The target is a DUF5606 domain-containing protein from Flavobacteriales, and the sequence shown may be only one domain of it. The binder is a 93-residue helical minibinder.

Target sequence: MSLEKIIAIAGKPGLFKLVTQTRAGFIAESLIDHKKLSVSIQQNVSVLSEIAIYTLNEELPLKQVFLKIKEKENGQPTRVTSKESKDKLEEYFFEVLPDYDEDRVYVSDIKKVIQWYNLLQKHNLLPELNDGADKKQDEEE

Starting design: HLSPYEYFYVVAFLLGYYLGDSPEDAARLYAEYMAVYERMEERDKEKQGDLGRRMLEVLQEPPSRESEMKLMRLLMVAYQMIKRIEAEIEAQQ

Folding the sequences together gives this model.
Amino acid sequence: MSLEKIIAIAGKPGLFKLVTQTRAGFIAESLIDHKKLSVSIQQNVSVLSEIAIYTLNEELPLKQVFLKIKEKENGQPTRVTSKESKDKLEEYFFEVLPDYDEDRVYVSDIKKVIQWYNLLQKHNLLPELNDGADKKQDEEE
Amino acid sequence: HLSPYEYFYVVAFLLGYYLGDSPEDAARLYAEYMAVYERMEERDKEKQGDLGRRMLEVLQEPPSRESEMKLMRLLMVAYQMIKRIEAEIEAQQ
């Protein structure tokens, strides 16, 4: 599964899947309650496929961070929750991504990554290895 | 290769096109986005240029539901970044 159709909307819990295009936005469906809503490009949203995590070398796409967590957890929910202490969350994230940039990646970002991983895991939407290698020909038909 | 500035023409034009209520409104929006670009830090200019380059590549693909969704996703990302930058500029006053 590709993260290209997964968004987070400010002020709304959880993640949403883009279903169809509108004139200047999308119809999106909540992963939590499956309700649909209209989302414009002007709303405060984050497209997960465009998110990257700062490291000491290059930014790492969020997809790759999720794959590292998936490998560490053997595809299961994370051992820690987003409600853990700052120190525990930072220790966990260091285990996932030892070269992450501690000056630019905040605890709130780590919490979001964990929350999003667990939500995607619950719905069987975690990315797979070689998703990019199995491309093209992805016209809907 | 185009510069980030030249690629941003694509971003500004498309945002004006999709968000403007009229040709005049689209032109106003375009000018507004170009003005914000001039005030961006170099890193932000590079990111907007990359988004513009990717939009141009999508426009060269055969039209399809997927290519149109790719374009709209890129516009969403570009718009959110521009609004963040505008808010940062206003907060400095």

The starting design lays three of its helices against the target. Helix 4 does most of the work. Its Met69, Met72 and Met76 cover a greasy patch built around the target's Leu18, Phe26, Ile41 and Val45, while Val77 rests on the target's Val47 and Glu50. Tyr79 lies on the target's Gln42, and the Gln80 side chain hydrogen-bonds to the backbone of the target's Ile41 and Gln43. Arg73 forms a salt bridge with the target's Glu4.

Charged pairs frame this patch: the binder's Lys47 with the target's Glu59, Arg54 with Glu50, and Glu66 with Lys5. From helix 1, Leu19 packs against the target's Ile41 and Gln42, and the backbone of Tyr18 hydrogen-bonds to Arg23. One awkward spot is the binder's Arg43, which sits near the target's Arg104, a like charge.

All the structures here, and the effects read from them at the interface, are computed predictions, not measurements. Whether any of these designs binds in reality is unknown.

## Round 1: positions 68, 69 and 80

The substitutions are glutamate 68 to arginine, methionine 69 to phenylalanine and glutamine 80 to asparagine, all on helix 4. Together they are predicted to stabilize the complex, and all three are carried forward. Met69 touches the target's Leu18 and Phe26; Phe69 keeps both, adds Lys5 and Thr20, and its backbone hydrogen-bonds to Gln21. The Asn80 side chain holds the backbone of Ile41 and Gln43 as before, and now that of Val45. Residue 68 only grazes Gln21 in either form. Arg73 loses its hydrogen bond to the backbone of Glu4 and its packing on Leu18. The broader nonpolar contact at 69 may help, but the round does not separate the three.

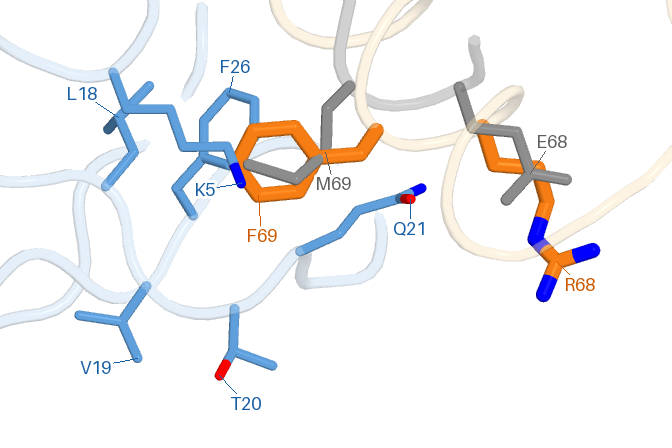
Close-up of methionine 69 to phenylalanine and glutamate 68 to arginine, old side chains gray and new ones orange, with the target's Lys5, Leu18, Val19, Thr20, Gln21 and Phe26 in blue. In every panel, a dashed line is a polar contact in that particular model; the text goes by what most predictions agree on, which may be fewer bonds.

## Round 2: positions 68 and 80

Arginine 68 goes back to glutamate and asparagine 80 back to glutamine. The predicted effect is close to nil, so the working design keeps Arg68 and Asn80. Glu68 still only grazes the target's Gln21. Gln80 gives up the hydrogen bond to the backbone of Val45 but packs against Asn44 and Val45 instead. Both residues at 80 are polar and can hydrogen-bond to the exposed backbone here, which probably explains why they are interchangeable.

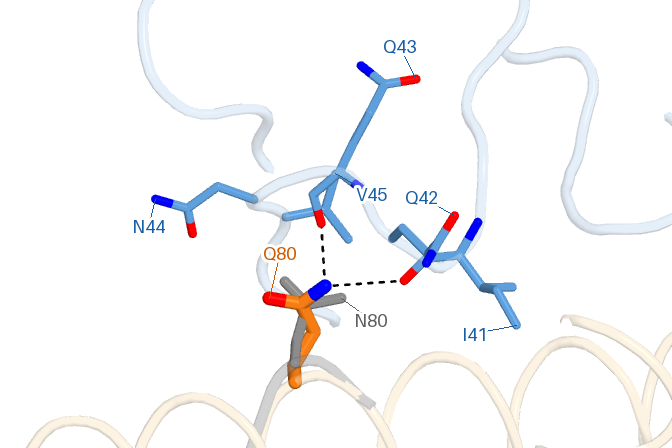
Close-up of asparagine 80 to glutamine, with the target's Ile41, Gln42, Gln43, Asn44 and Val45.

## Round 3: position 72

The substitution is methionine 72 to phenylalanine, alone. It is a far poorer predicted binder and is dropped. In the working design Met72 nestles among the target's Gln21, Ala24, Gly25, Phe26 and Ile41. With phenylalanine the prediction no longer settles on one reliable arrangement, so there are no new contacts to compare. A likely reason is shape: phenylalanine is as greasy as methionine, but its ring is stiff and bulky where methionine is slim and flexible.

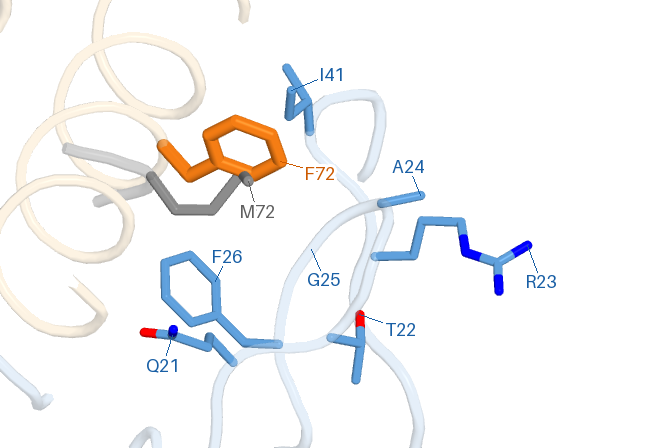
Close-up of methionine 72 to phenylalanine, with the target's Gln21, Thr22, Arg23, Ala24, Gly25, Phe26 and Ile41.

## Round 4: positions 19, 68 and 69

Leucine 19 becomes tyrosine, arginine 68 becomes phenylalanine and phenylalanine 69 becomes tyrosine. The trio is predicted to destabilize the complex severely, and none of it is kept. Before the change, Leu19 packs on the target's Ile41 and Gln42, Arg68 grazes Gln21, and Phe69 covers Lys5, Leu18, Thr20 and Phe26. Afterwards the predicted pose is too uncertain to read. All three new side chains are large and aromatic, and one or more may fit badly, but nothing here shows which.

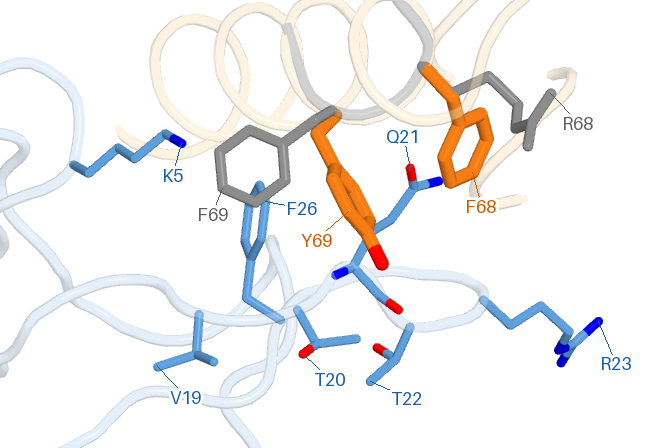
Close-up of phenylalanine 69 to tyrosine and arginine 68 to phenylalanine, the variant laid onto the earlier design's pose, with the target's Lys5, Val19, Thr20, Gln21, Thr22, Arg23 and Phe26.

## Round 5: positions 48 and 73

Glutamine 48 on helix 3 becomes leucine, and arginine 73 on helix 4 becomes isoleucine. Predicted affinity is higher, and both substitutions join the working design. Arg73 had been packing on the target's Glu4 and pairing with Glu50. Ile73 gives up that salt bridge and packs on Leu18, Phe26 and Val47 instead. Phe69 also gains contact with Val19, while Asn80 loses its hydrogen bond to the backbone of Ile41. Residue 48 has no steady contact with the target before or after. A nonpolar side chain plausibly suits these nonpolar neighbors better than a charged one, though leucine 48 could contribute within the binder.

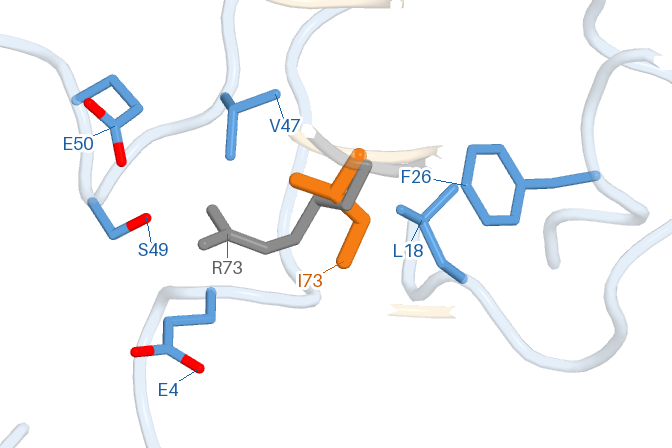
Close-up of arginine 73 to isoleucine, with the target's Glu4, Leu18, Phe26, Val47, Ser49 and Glu50.

## Round 6: position 19

Leucine 19 on helix 1 becomes isoleucine. The prediction barely moves, and leucine stays. Either side chain packs on the target's Ile41 and Gln42. The two are nonpolar and equal in size, which is probably why the swap costs and gains so little.

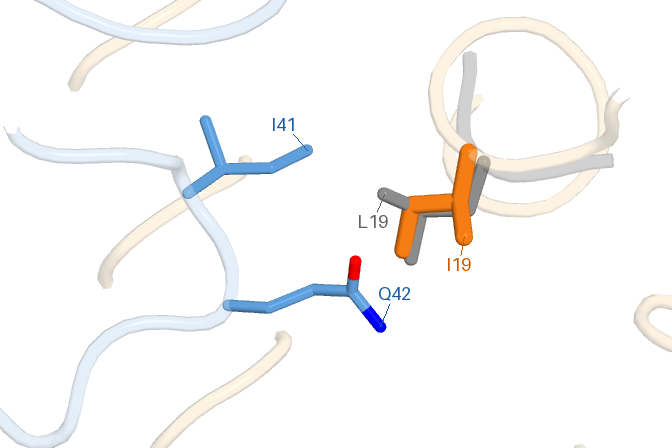
Close-up of leucine 19 to isoleucine, with the target's Ile41 and Gln42.

## Round 7: positions 4, 39 and 68

Proline 4 becomes asparagine, arginine 39 becomes glutamine and arginine 68 becomes glutamate. The set is predicted to bind about as well as the working design, which remains unchanged. Residues 4 and 39, on helices 1 and 2, have no steady contact with the target in either version, and residue 68 merely grazes Gln21 whichever charge it carries. With so little touching the target, a flat result is unsurprising.

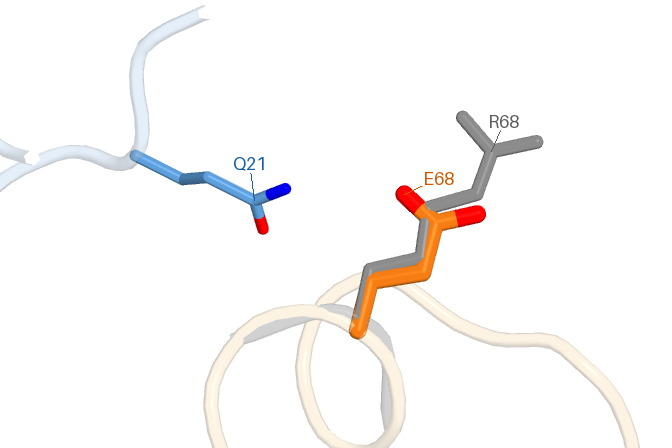
Close-up of arginine 68 to glutamate, with the target's Gln21.

## Round 8: positions 72, 75 and 80

Methionine 72 becomes arginine, leucine 75 becomes isoleucine and asparagine 80 becomes phenylalanine. The combination is predicted to bind far more weakly and is rejected. Arg72 hydrogen-bonds to Gln21 and to the backbone of Thr22 and still packs on Phe26 and Ile41, but it leaves Ala24 and Gly25. Ile75 packs on Ile41, which Leu75 only skims. Phe80 keeps Asn44 but loses the hydrogen bonds to the backbone of Gln43 and Val45, and Phe69 loses its own backbone bond to Gln21. Placing a charge in a greasy pocket and a greasy ring where polar bonds were made may both hurt; the round cannot divide the blame.

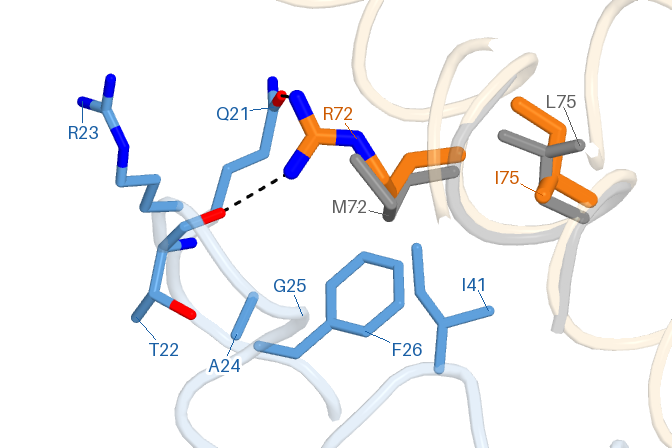
Close-up of methionine 72 to arginine and leucine 75 to isoleucine, with the target's Gln21, Thr22, Arg23, Ala24, Gly25, Phe26 and Ile41.

## Round 9: positions 15 and 73

Leucine 15 becomes valine and isoleucine 73 becomes leucine. Predicted affinity is essentially level, so the working design stands. Val15 loses the faint touch that Leu15 had on the target's Ile41. Leu73 keeps Phe26 and Val47 but lets go of Leu18, while Phe69 drops Val19 and Met72 drops Ala24. These small losses do not register in the outcome, perhaps because position 73 stays nonpolar.

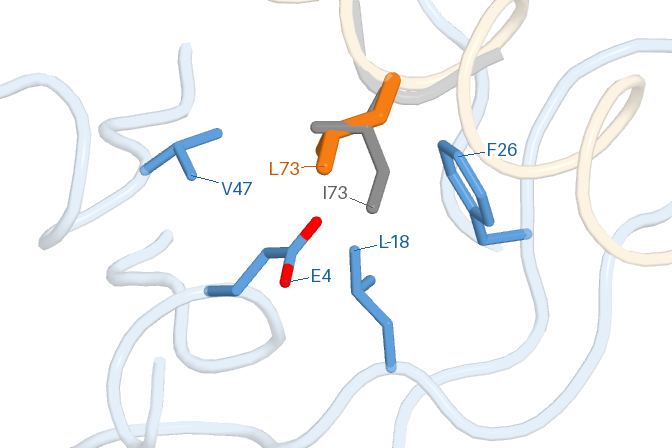
Close-up of isoleucine 73 to leucine, with the target's Glu4, Leu18, Phe26 and Val47.

## Round 10: position 69

Phenylalanine 69 returns to methionine, by itself. The result is a predicted binder of about equal quality, and phenylalanine is retained. Met69 still packs on Lys5, Thr20, Gln21 and Phe26, and its backbone still hydrogen-bonds to Gln21; only the contacts with Leu18 and Val19 go. Both residues are sizeable and nonpolar, which seems to be enough here. The aromatic ring therefore cannot be assumed to be the source of the gain in round 1.

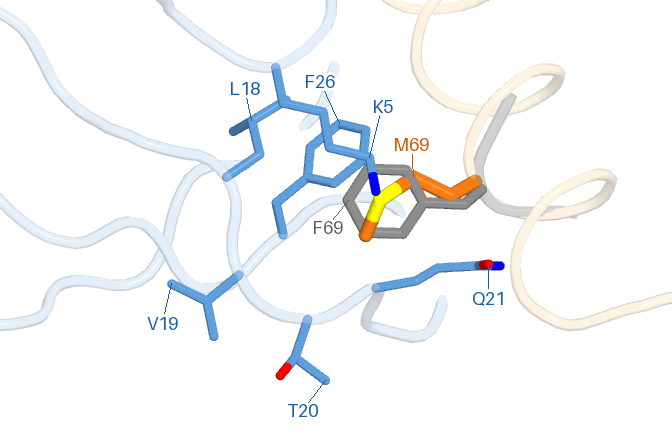
Close-up of phenylalanine 69 to methionine, with the target's Lys5, Leu18, Val19, Thr20, Gln21 and Phe26.

## Round 11: position 43

Arginine 43 on helix 3 becomes phenylalanine. The predicted effect is negligible, and arginine stays. The change removes the like charge near the target's Arg104, but Phe43 finds no steady contact of its own, and Asn80 stops packing on Val45. The repulsion was probably weak to begin with, so relieving it brings little.

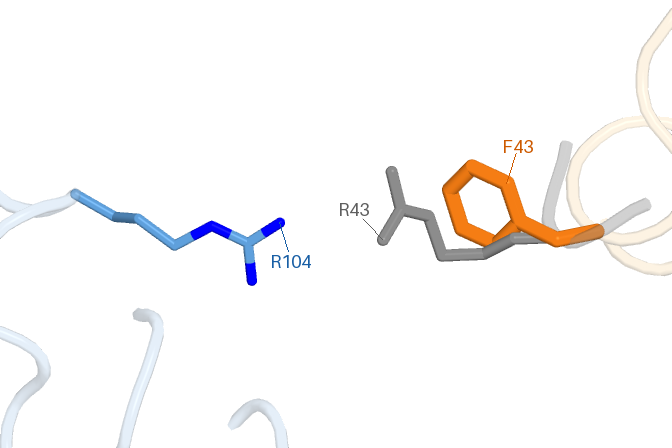
Close-up of arginine 43 to phenylalanine, with the target's Arg104.

## Round 12: position 68

Arginine 68 becomes lysine. The complex is predicted to be neither more nor less stable, and the working design keeps arginine. Lysine carries the same positive charge and, like arginine, only brushes the target's Gln21, so there is little for the substitution to alter.

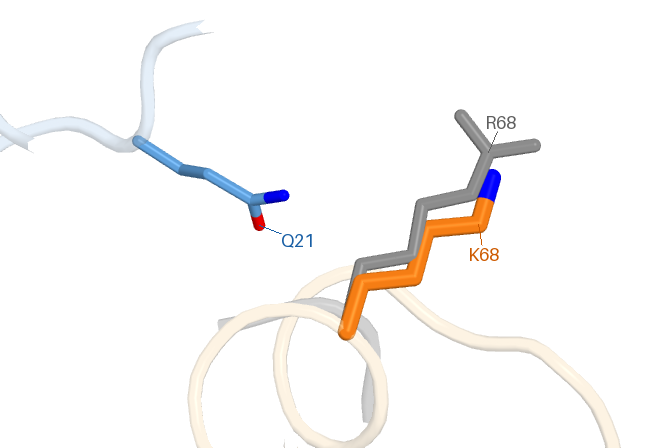
Close-up of arginine 68 to lysine, with the target's Gln21.

## Round 13: positions 69 and 79

Phenylalanine 69 becomes tyrosine and tyrosine 79 becomes threonine. The pair is predicted to bind more weakly, and neither is kept. The side chain of Tyr69 hydrogen-bonds to the backbone of Glu4 and Lys5, but residue 69 no longer packs on Val19, Thr20 or Gln21 and loses its backbone bond to Gln21. Thr79 trades packing on Gln42 for a hydrogen bond to the backbone of Ile41. Nearby, Lys83 picks up contacts with Gln42, while Met72 loses Gln21 and Ile73 loses Leu18. The new polar bonds apparently do not repay the lost packing, but the two substitutions are not separated.

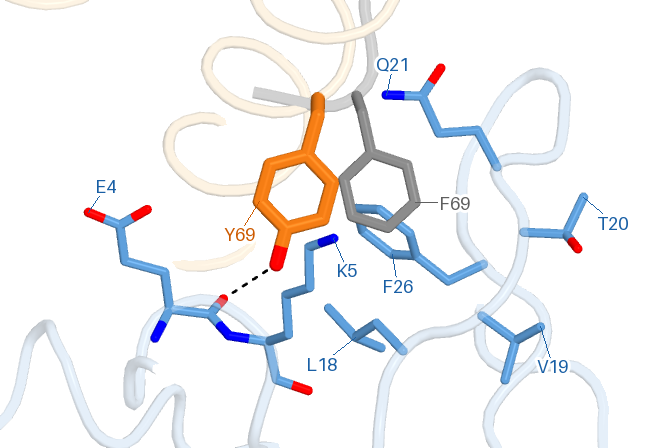
Close-up of phenylalanine 69 to tyrosine, with the target's Glu4, Lys5, Leu18, Val19, Thr20, Gln21 and Phe26.

## Round 14: position 77

Valine 77 becomes arginine, alone. The substitution is predicted to destabilize the complex badly, and valine remains. Val77 packs on the target's Val47 and Glu50; Arg77 leaves Val47 and only skims Glu50, forming no salt bridge despite the opposite charge. The Lys47–Glu59 and Arg54–Glu50 salt bridges vanish too, as does Phe69's contact with Lys5. New contacts from Tyr17 to Arg23 and from Arg68 to Gln21 do not make up for this. A long, charged side chain is probably too large and too polar for the space valine fills.

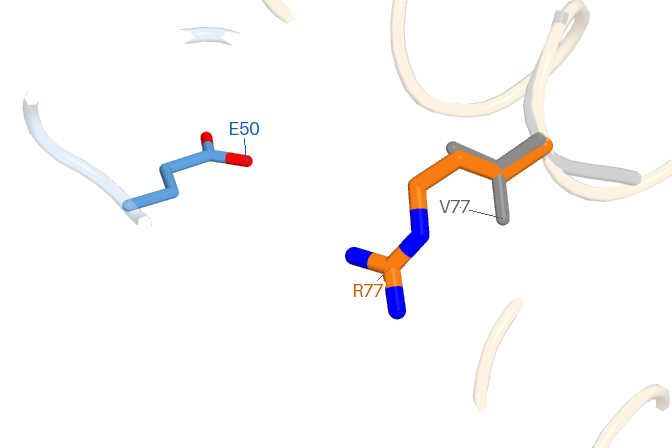
Close-up of valine 77 to arginine, the old binder laid onto the new pose, with the target's Glu50.

## Round 15: positions 69 and 79

Phenylalanine 69 becomes leucine and tyrosine 79 becomes lysine. This pair is a far poorer predicted binder, and the working design is unchanged. The predicted pose becomes unreliable, so the fate of Phe69's broad packing and of Tyr79's contact with Gln42 cannot be read. Since methionine is tolerated at 69, the loss of the aromatic ring at 79 is a reasonable suspect, but lysine 79 is never tried alone.

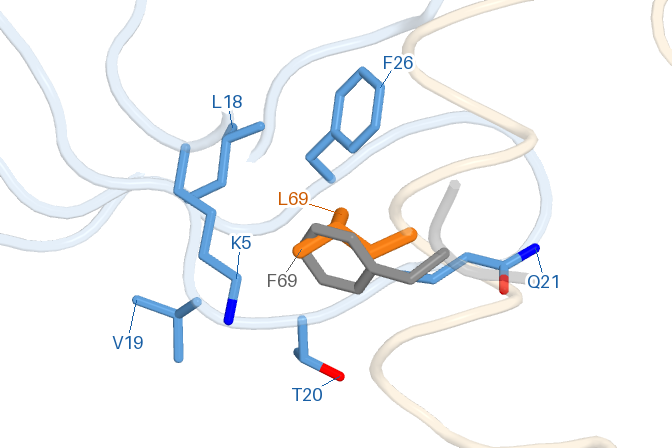
Close-up of phenylalanine 69 to leucine, with the target's Lys5, Leu18, Val19, Thr20, Gln21 and Phe26.

## Round 16: position 75

Leucine 75 becomes valine. This single substitution is predicted to stabilize the complex, and it is carried forward. Residue 75 itself hardly changes its business with the target: both versions just skim Ile41. The differences lie nearby, where Tyr18 now packs on Ile41 and the backbone of Arg68 hydrogen-bonds to Gln21. The smaller side chain may let the helices settle slightly closer, though the contacts alone do not prove it.

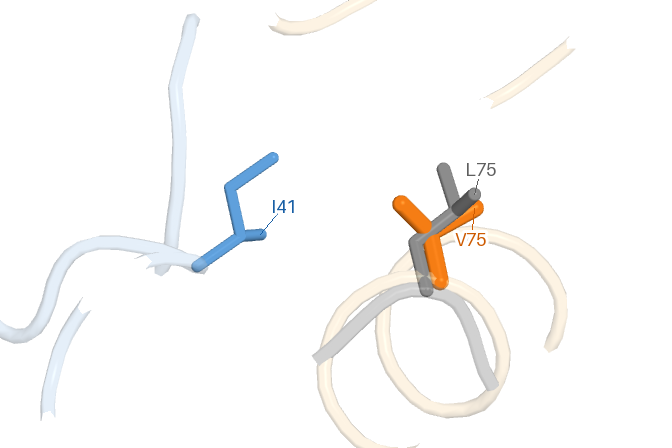
Close-up of leucine 75 to valine, with the target's Ile41.

## Round 17: positions 19, 30 and 61

Leucine 19 becomes isoleucine, tyrosine 30 becomes phenylalanine and glutamate 61 becomes serine. Predicted binding is about the same, and none of the three is adopted. Ile19 keeps the target's Gln42 but loses Ile41. Residues 30 and 61, on helix 2 and in a loop, have no steady contact with the target in either form, so they have little direct way to influence the interface.

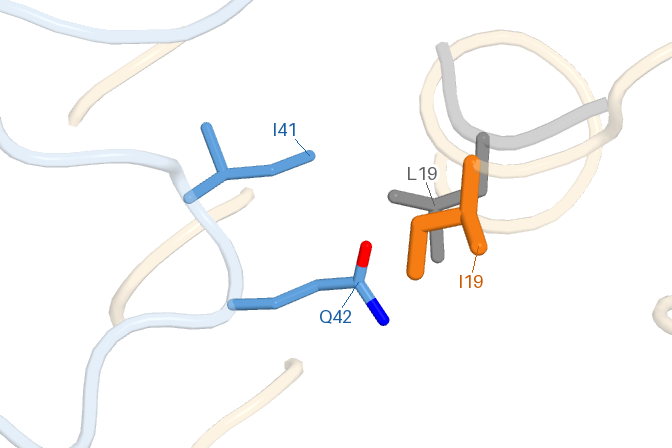
Close-up of leucine 19 to isoleucine, with the target's Ile41 and Gln42.

## Round 18: position 19

Leucine 19 to isoleucine is now tried alone in the same working design. Again the prediction is nearly flat, and leucine stays. As in the previous round, Ile19 holds Gln42 and lets go of Ile41. Losing that one contact seems to matter little, perhaps because the side chain remains nonpolar and of equal size.

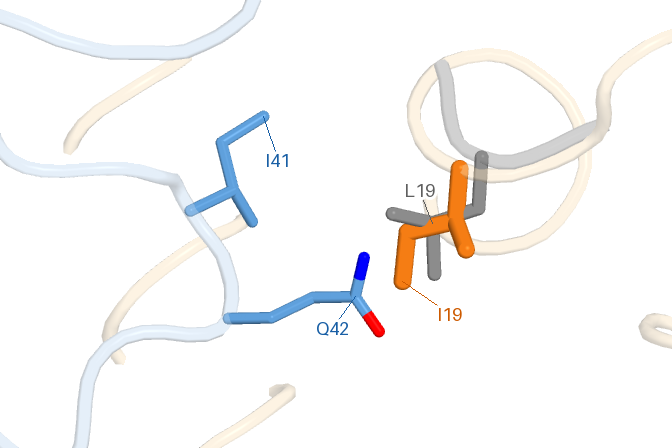
Close-up of leucine 19 to isoleucine in the valine 75 background, with the target's Ile41 and Gln42.

## Round 19: position 88

Glutamate 88, near the end of helix 4, becomes arginine. Predicted affinity is higher, and the substitution is kept. Neither residue has a steady contact with the target, so the effect must be indirect. The one recorded gain is a hydrogen bond from Arg84 to the target's Asn44. Glu88 lies about one helical turn from Arg84 and could have drawn on its positive charge; removing it may free Arg84 to reach the target.

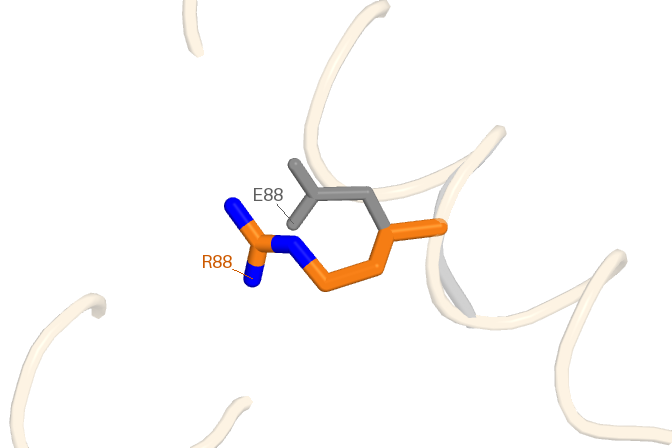
Close-up of glutamate 88 to arginine, where no target residue is close enough to be drawn.

## The final design

The last working design is the best of the series, and its predicted affinity is far higher than that of the starting design. It carries arginine 68, phenylalanine 69, asparagine 80, leucine 48, isoleucine 73, valine 75 and arginine 88.

Final design: HLSPYEYFYVVAFLLGYYLGDSPEDAARLYAEYMAVYERMEERDKEKLGDLGRRMLEVLQEPPSRESRFKLMILVMVAYNMIKRIEARIEAQQ

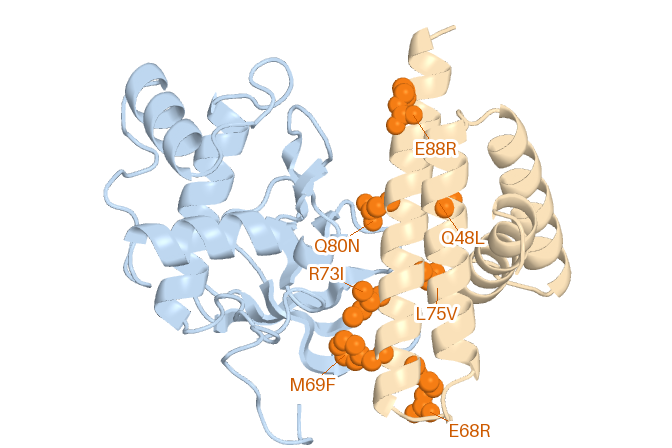
The whole final complex, target pale blue and binder pale orange, with the side chains that differ from the start shown as orange spheres.

## What this target wants from a binder

The predictions favor a helix whose nonpolar face covers the target's Leu18, Phe26, Ile41, Val45 and Val47. Position 72 is the most demanding: methionine suits it, phenylalanine alone fails badly, and arginine appears only in a failing combination. Position 77 wants something small and nonpolar like valine, not arginine. Position 73 does well with isoleucine, and leucine appears equivalent, although each arrived with a partner. At 69, phenylalanine and methionine are interchangeable; tyrosine and leucine appear only in losing combinations, so their own cost is unknown. Position 75 favors valine over leucine.

At the edge of this patch, position 80 should be polar, since asparagine and glutamine both reach the backbone around Gln43, while phenylalanine there is found only in a losing set. Tyrosine 79 is best left alone, with the caution that its replacements always came with a change at 69. Position 19 accepts leucine or isoleucine. The salt bridges from Lys47, Arg54 and Glu66 persist in the final design and are worth keeping, though none was tested directly.

Elsewhere there is more freedom. Position 68 tolerates arginine, lysine or glutamate, and position 43 accepts phenylalanine without benefit. The gain at 88 shows that a residue with no contact of its own can still matter. What the predictions most clearly advise against is forcing bulk or charge into the snug places held by Met72 and Val77, and a new hydrogen bond is no guarantee of compensation when good packing is lost.